# Substitutions in a nanobody against a DUF4327 protein

The target was a DUF4327 domain-containing protein from Cyanophyceae. Its binding site was a largely helical surface bordered by an N-terminal loop.

Target sequence: MDTAVKYDIEFIKDEARQLVSKGVVNRQQPIYTLCKYVSEREWPLFELELEKNEFLLRDRIIDLLSHERWEED

Starting nanobody (VHH): DVQLVESGGGLVQPGGSLRLSCAASGRTFDVHAMGWFRQAPGKEREFIGAIPWGSSKTHYALSEYGRFTISRDNSKNTLYLQMNSLRPEDTAVYYCAAGTLLLTLLRGEETYWGQGTLVTVSS

Computed backbone of the complex, before any changes:
Amino acid sequence: MDTAVKYDIEFIKDEARQLVSKGVVNRQQPIYTLCKYVSEREWPLFELELEKNEFLLRDRIIDLLSHERWEED
Amino acid sequence: DVQLVESGGGLVQPGGSLRLSCAASGRTFDVHAMGWFRQAPGKEREFIGAIPWGSSKTHYALSEYGRFTISRDNSKNTLYLQMNSLRPEDTAVYYCAAGTLLLTLLRGEETYWGQGTLVTVSS
């Protein structure tokens, strides 16, 4: 599965932020909602990266995008 | 509608450098990623890299070896591509692209394109 770019966690976060900003998805929705906007060939790569970063597909999108600022203290 | 105007293309010798510019205007409120592609004669359009709106991180193509750098000047609504150590195989039409999403830009879906600027690397 060769892709033009690495789908790392920052890529996934950037994409989720854009979808929320456009009102296409809601921060309260589960992370698996993102699969509607990712192709069938790309989604397994997203799933692997999410799992690697300890996100569950049933977690909320807000959890994916959240609270990193609180850890900066 | 988003309008993209590339500039800076031309003839350059191998080993040379060139900086391309892409000025964006029009209805940019729906644009969330900008990037560069190129298309050599007889080849499919090739992704070089993209930067999400408001992000400092550039997402480069896996095939990119660090000779090209993408940057953005928000005050001028302008995207740049700095190309160094140019080779004859870099000869292509270089396209600026703007997309509603990073993924759709990568797939060429819901994407606005410039007219392209020709870069020729030859002695």
């Amino acid at each position: 599965m060769d892709t033009a770019v690495k789908y790392d966690i920052e890529f996934i976060k950037d994409e989720a932020r854009q979808l929320v900003s456009k009102g296409v998805v809601n921060r309260q929705q589960p992370i698996y909602t993102l699969c509607k906007y990712v192709s069938e060939r790309e989604w397994p790569l997203f799933e692997l990266e999410l799992e690697k970063n300890e996100f569950l597909l049933r977690d909320r999108i807000i959890d994916l995008l959240s609270h990193e600022r609180w850890e900066e203290d | 509608d988003v309008q993209l105007v590339e500039s800076g293309g031309g003839l350059v010798q191998p080993g040379g450098s060139l900086r391309l510019s892409c000025a964006a205007s029009g209805r940019t409120f729906d644009v969330h990623a900008m990037g560069w592609f190129r298309q050599a004669p007889g080849k499919e359009r090739e992704f070089i890299g993209a930067i999400p709106w408001g992000s400092s991180k550039t997402h480069y193509a896996l095939s990119e070896y660090g000779r090209f750098t993408i940057s953005r000047d928000n005050s001028k609504n302008t995207l740049y591509l700095q190309m160094n150590s140019l080779r004859p195989e870099d000869t292509a039409v270089y396209y600026c692209a703007a997309g509603t999403l990073l993924l759709t830009l990568l797939r060429g879906e819901e994407t606005y394109w410039g007219q392209g600027t020709l870069v020729t690397v030859s002695s």

Every structure and binding outcome here was predicted from a model rather than measured. Numbering is sequential along each chain and follows no antibody scheme.

At the start, the binder's CDR3 laid Leu101, Leu102, Leu103 and Leu106 over a patch around target Phe11 and Glu15. CDR2 faced the target's acidic Asp8, Glu10 and Asp14, while framework Phe47 and Leu62 met the N-terminal loop. Each variant was made from the incumbent, the best design so far, and its substitutions were carried forward only where stated.

1. Against the starting design, P52R was predicted to make a poorer binder. In CDR2, Pro52 had rested against target Asp14. Arginine might seem to suit that acidic neighbor, but the variant could not be placed reliably. The compact, rigid proline may have fitted the loop better.

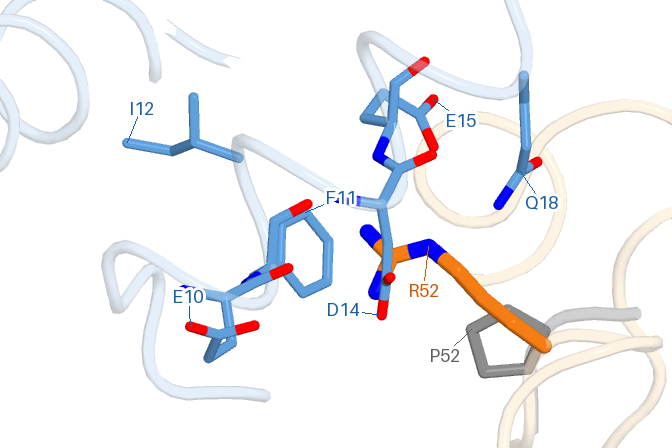
P52R laid onto the earlier design's pose, with the old side chain gray, the new one orange, and target residues including Asp14 and Gln18 blue. Dashes in these pictures mark polar contacts in a single prediction; the discussion ignores those that don't recur across predictions.

2. Following K57E and H59Y, the target was expected to be bound less well. In CDR2, Lys57 had formed a salt bridge with target Asp8, and His59 had touched Phe11 and hydrogen-bonded to Asp14. No dependable pose emerged. Charge repulsion and tyrosine's bulk were both possible causes.

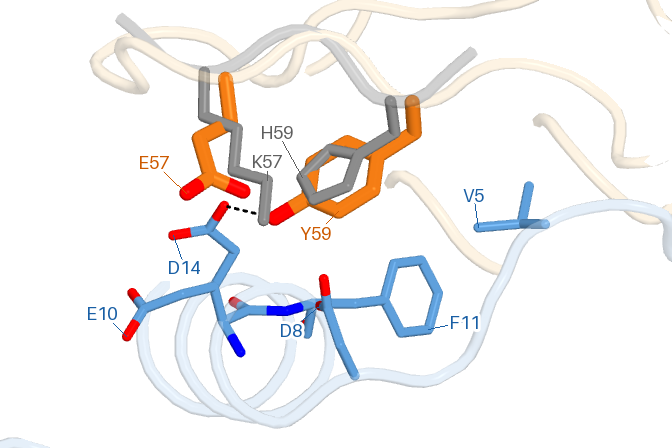
K57E and H59Y beside target Asp8, Glu10, Phe11 and Asp14.

3. Predicted binding under R107A was impaired. Arg107 in CDR3 had made a salt bridge with target Glu42. The variant's placement was uncertain, but alanine has no polar side chain to offer that carboxylate, which probably explained the loss.

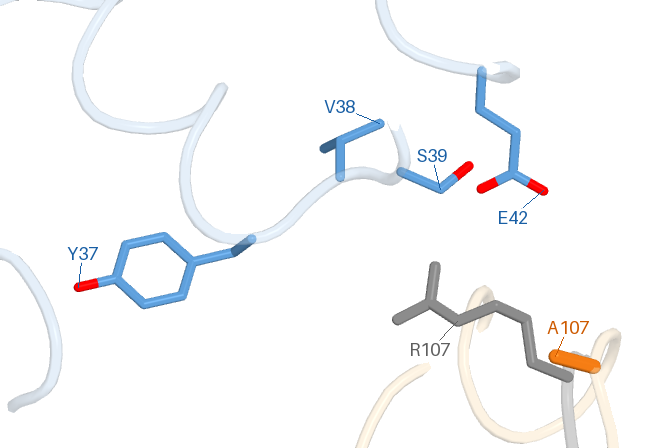
R107A near target Val38, Ser39 and Glu42.

4. For T100W, the prediction was that binding improved. Thr100 in CDR3 had only grazed target Gln18 and Lys22, whereas tryptophan lay against Leu19 and Lys22. Its broad ring likely covered nonpolar surface beyond threonine's reach. This variant became the incumbent.

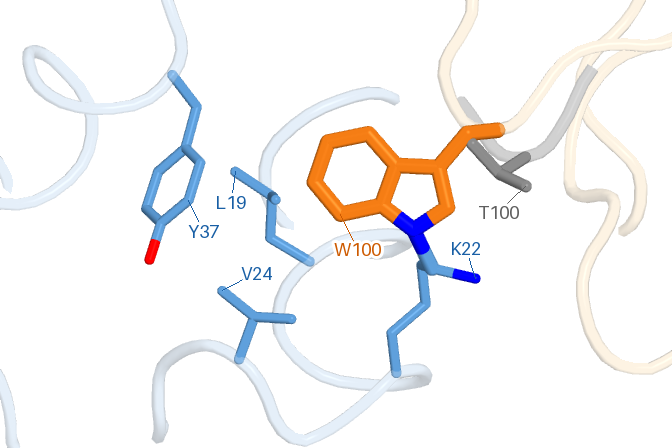
T100W with target Leu19, Lys22, Val24 and Tyr37.

5. Against the incumbent, H32L with W53Q was predicted to make a better binder. In CDR2, Trp53 had merely brushed target Gln18. Glutamine settled against it, with a backbone hydrogen bond, and also bonded to Ser21 and Lys22. In CDR1, Leu32 lost histidine's contact with target Lys22, and elsewhere binder Ser55 lost a hydrogen bond to Asp14. The new polar network plausibly outweighed these losses. Both substitutions were carried forward.

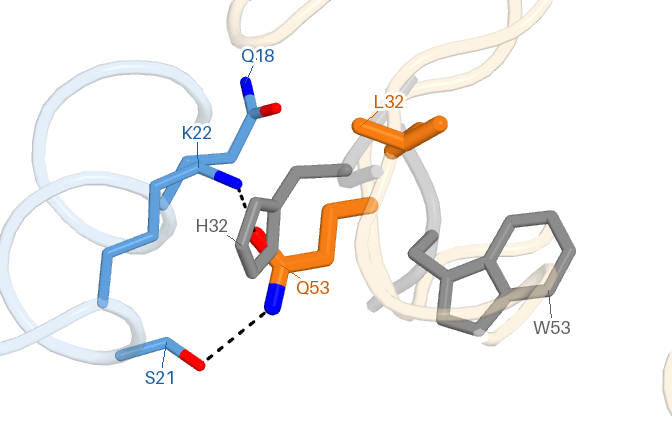
H32L and W53Q with target Gln18, Ser21 and Lys22.

6. Following L32H, the target was expected to be bound far better. Neither leucine nor the restored histidine held a steady target contact, so the contacts did not explain the gain. His32 was kept, leaving W53Q as the only difference from variant 4 and isolating its benefit.

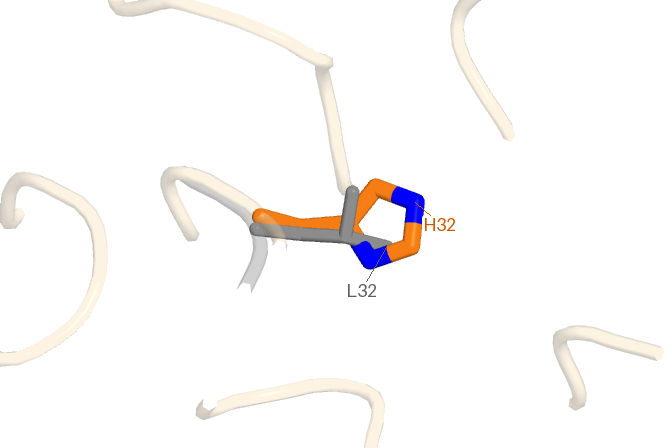
L32H, with no target residue close enough to be drawn.

7. Computed binding under A33L and L103H was severely impaired. Ala33 in CDR1 had scarcely reached target Gln18, but binder Leu103 had nestled among target Tyr7, Phe11, Val38 and Phe46. The variant had no trustworthy pose. Polar histidine may have suited that pocket badly, though crowding at position 33 could also have contributed.

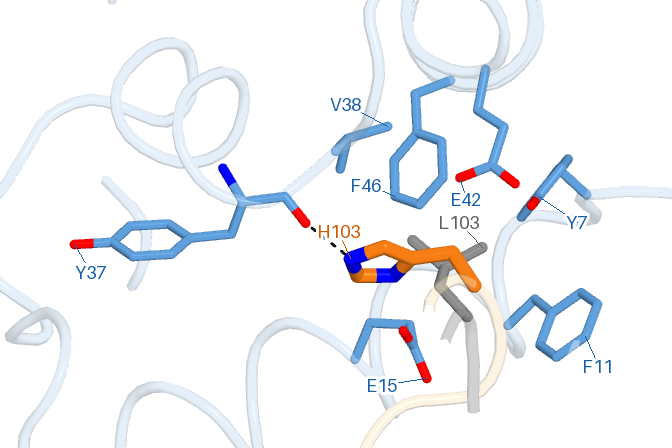
L103H among target Tyr7, Phe11, Val38 and Phe46.

8. For W100E with L103F, the prediction was that binding deteriorated sharply. Binder Trp100 had covered target Leu19, Lys22 and Tyr37, while Leu103 had occupied its pocket. Glutamate may have sacrificed nonpolar contact and phenylalanine may have been too large, but the modelled complex was too uncertain to tell.

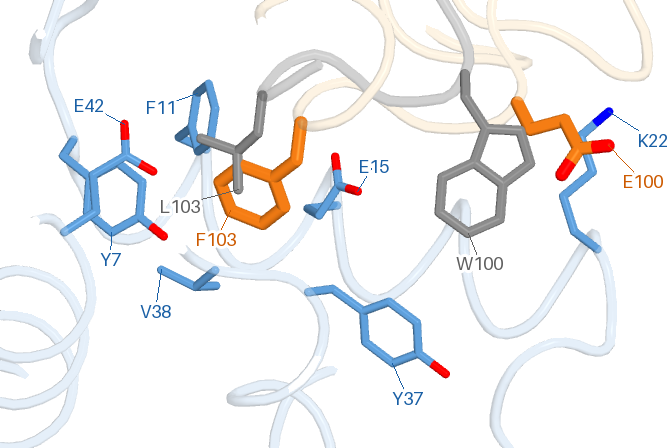
W100E and L103F with target Tyr7, Phe11, Lys22 and Tyr37.

9. Against the incumbent, P52A with L106K was predicted to make a far poorer binder. Binder Pro52 had touched target Asp14 and Gln18, and Leu106 had touched Val5 and Phe11. No reliable arrangement was found. A charge beside those hydrophobic residues was probably costly, although losing proline could have mattered too.

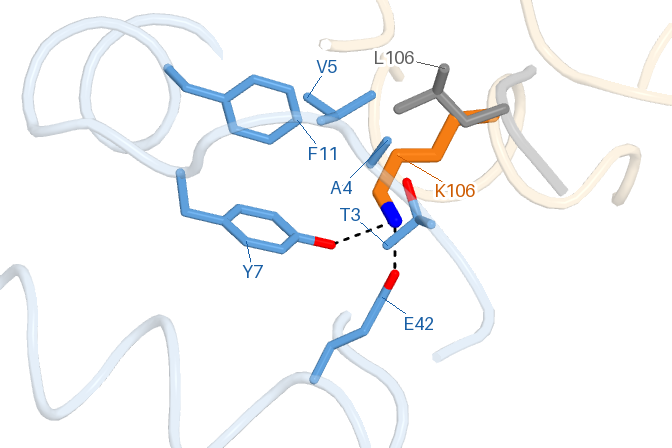
L106K near target Val5, Tyr7 and Phe11.

10. Following W100Q, the target was expected to be bound far less well. Glutamine hydrogen-bonded to target Lys22 but lost tryptophan's packing against Leu19, Lys22 and Tyr37. This single substitution suggested that a hydrogen bond could not replace the ring's surface.

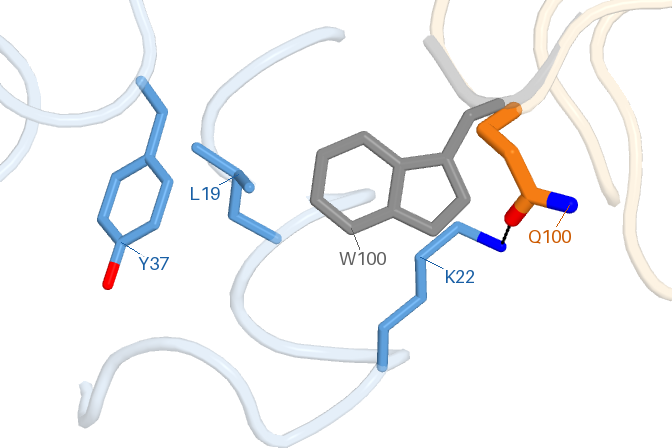
W100Q with target Leu19, Lys22 and Tyr37.

11. Modelled binding under S56G and R107H was improved. His107 replaced arginine's salt bridge to target Glu42 with a hydrogen bond. In CDR2, Gly56 lightly touched target Asp14 and Arg17, where serine had made no lasting contact. Binder Lys57 traded its salt bridge, by then with target Glu10, for packing there and a backbone hydrogen bond to Asp14, while binder Leu103 lost packing against Glu15 and Glu42. Glycine may have let CDR2 settle, but neither substitution was tested alone. Both were carried forward.

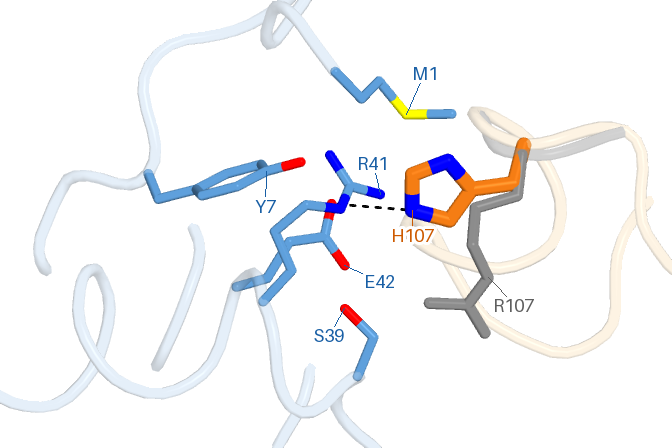
R107H near target Ser39, Arg41 and Glu42.

12. For W100D, the prediction was that binding deteriorated greatly. Aspartate gained a salt bridge with target Lys22 but gave up tryptophan's contacts with Leu19, Val24 and Tyr37. Binder Leu103 also lost target Phe46. Even a complementary charge apparently could not make up for the lost nonpolar packing.

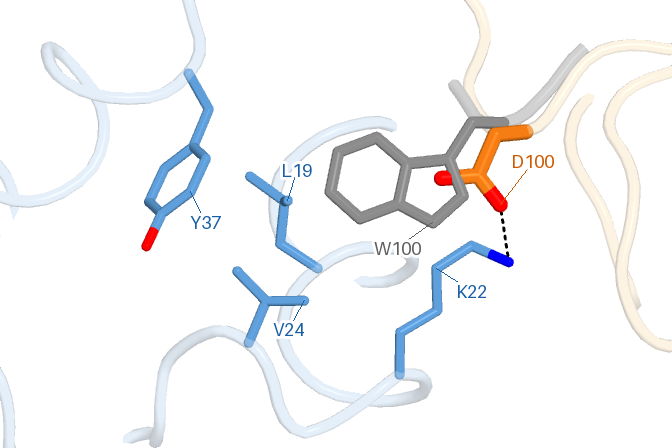
W100D with target Leu19, Lys22, Val24 and Tyr37.

13. Against the incumbent, S55Q with L106V was predicted to leave binding about unchanged. In CDR2, serine and glutamine alike only skimmed target Asp14 and Arg17. Binder Val106 kept target Val5 but lost Phe11, suggesting that a smaller hydrophobic residue was tolerable. The incumbent stayed.

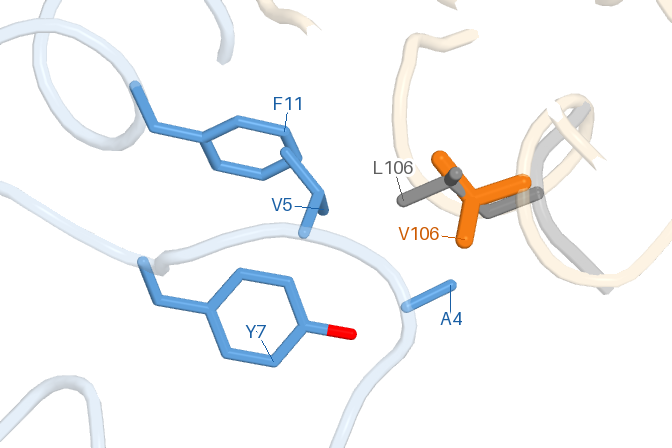
L106V beside target Val5 and Phe11.

14. Following L102Y, the target was expected to be bound much more weakly. Binder Leu102 had sat against target Phe11 and Glu15, with a backbone hydrogen bond to the latter. The variant could not be positioned with confidence, perhaps because tyrosine was too bulky for that space.

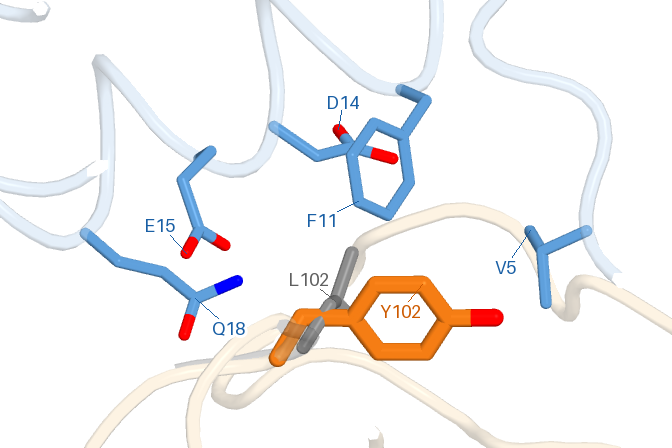
L102Y with target Phe11, Asp14, Glu15 and Gln18.

15. Predicted binding under K57Y was roughly preserved. Like lysine, tyrosine leaned on target Glu10 and made a backbone hydrogen bond to Asp14, so a positive charge seemed unnecessary here. The substitution was not kept.

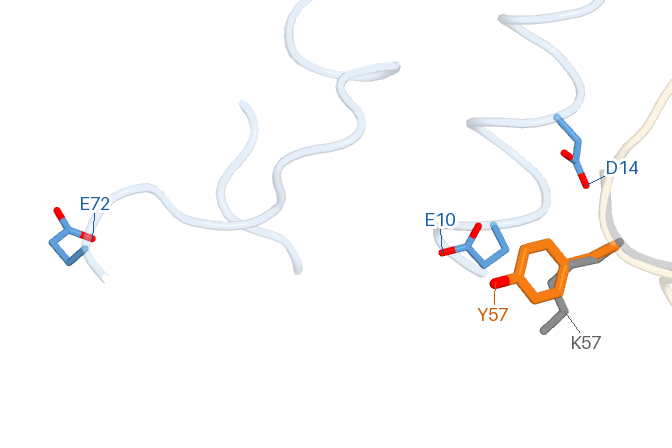
K57Y near target Glu10, Asp14 and Glu72.

16. For H59K, the prediction was that binding deteriorated steeply. Histidine had contacted target Glu10 and Phe11 and hydrogen-bonded to Asp14. Lysine offered only a salt bridge to Asp14, and binder Lys57 lost its hold on Glu10 and Asp14. The ring's fit appeared to matter more than charge.

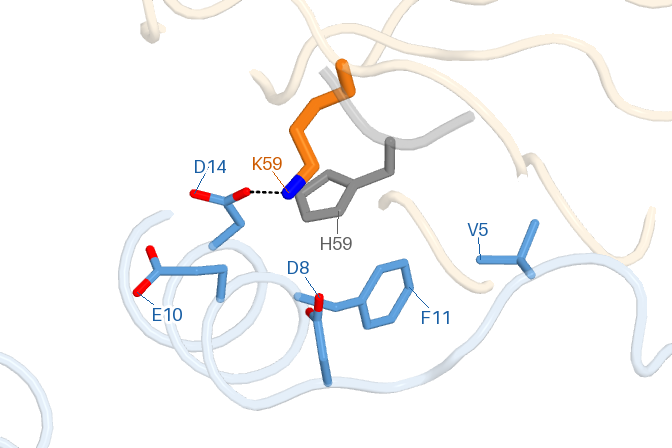
H59K beside target Glu10, Phe11 and Asp14.

17. Against the incumbent, V31I with L103T was predicted to make a poorer binder. In CDR1, Ile31 kept valine's backbone hydrogen bond to target Lys22. Binder Thr103 retained target Phe11, touched Glu42 and added a hydrogen bond to Glu15, but lost Tyr7, Val38 and Phe46. An underfilled pocket was the likelier cause, though it was not isolated.

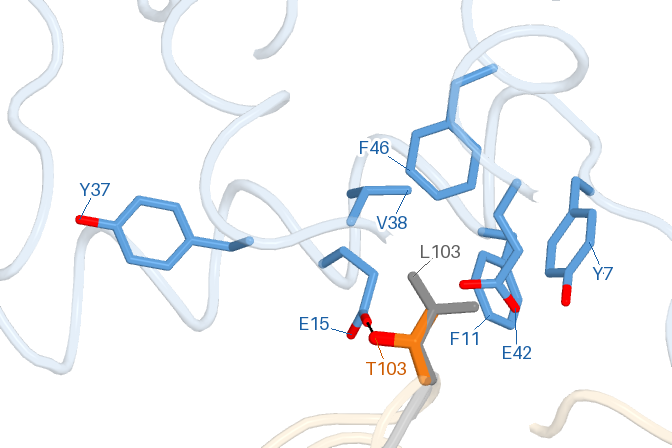
L103T among target Tyr7, Phe11, Glu15, Val38 and Phe46.

The best design overall was variant 11, which carried W53Q, S56G, T100W and R107H. It was predicted to bind far better than the start, and its interface was modelled with confidence.

Final sequence: DVQLVESGGGLVQPGGSLRLSCAASGRTFDVHAMGWFRQAPGKEREFIGAIPQGSGKTHYALSEYGRFTISRDNSKNTLYLQMNSLRPEDTAVYYCAAGWLLLTLLHGEETYWGQGTLVTVSS

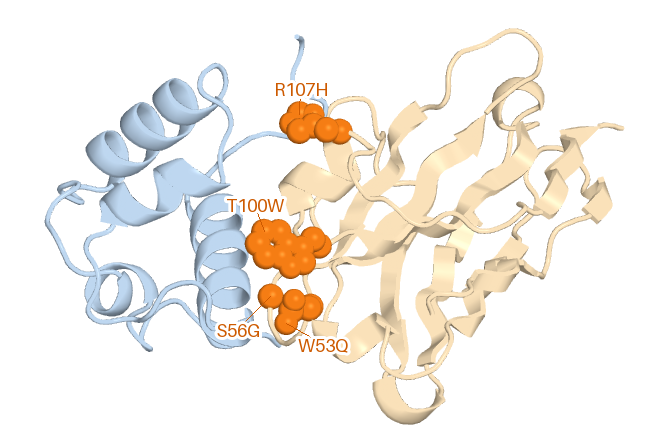
The final complex, with the target pale blue, the binder pale orange, and side chains that differ from the start as orange spheres.

Against this target, the predictions favored a hydrophobic CDR3: a large aromatic at 100 over target Leu19, Lys22, Val24 and Tyr37, leucines at 102 and 103 around target Phe11, and an aliphatic residue at 106. Binder Leu101, Phe47 and Leu62 also made contacts but were never varied. Around this core, the favored binder residues were Pro52, a hydrogen-bonding Gln53, His59, and a polar partner at 107 for target Glu42. His32 was strongly preferred to leucine despite lacking a steady contact, while position 57 accepted lysine or tyrosine.

The predictions argued against smaller polar residues at 100, arginine at 52, tyrosine at 102 and alanine at 107. From paired substitutions only, they also disfavored replacing Leu103 or putting lysine at 106. Where a well-fitted ring was traded for a salt bridge, at 59 and at 100, predicted binding was far worse.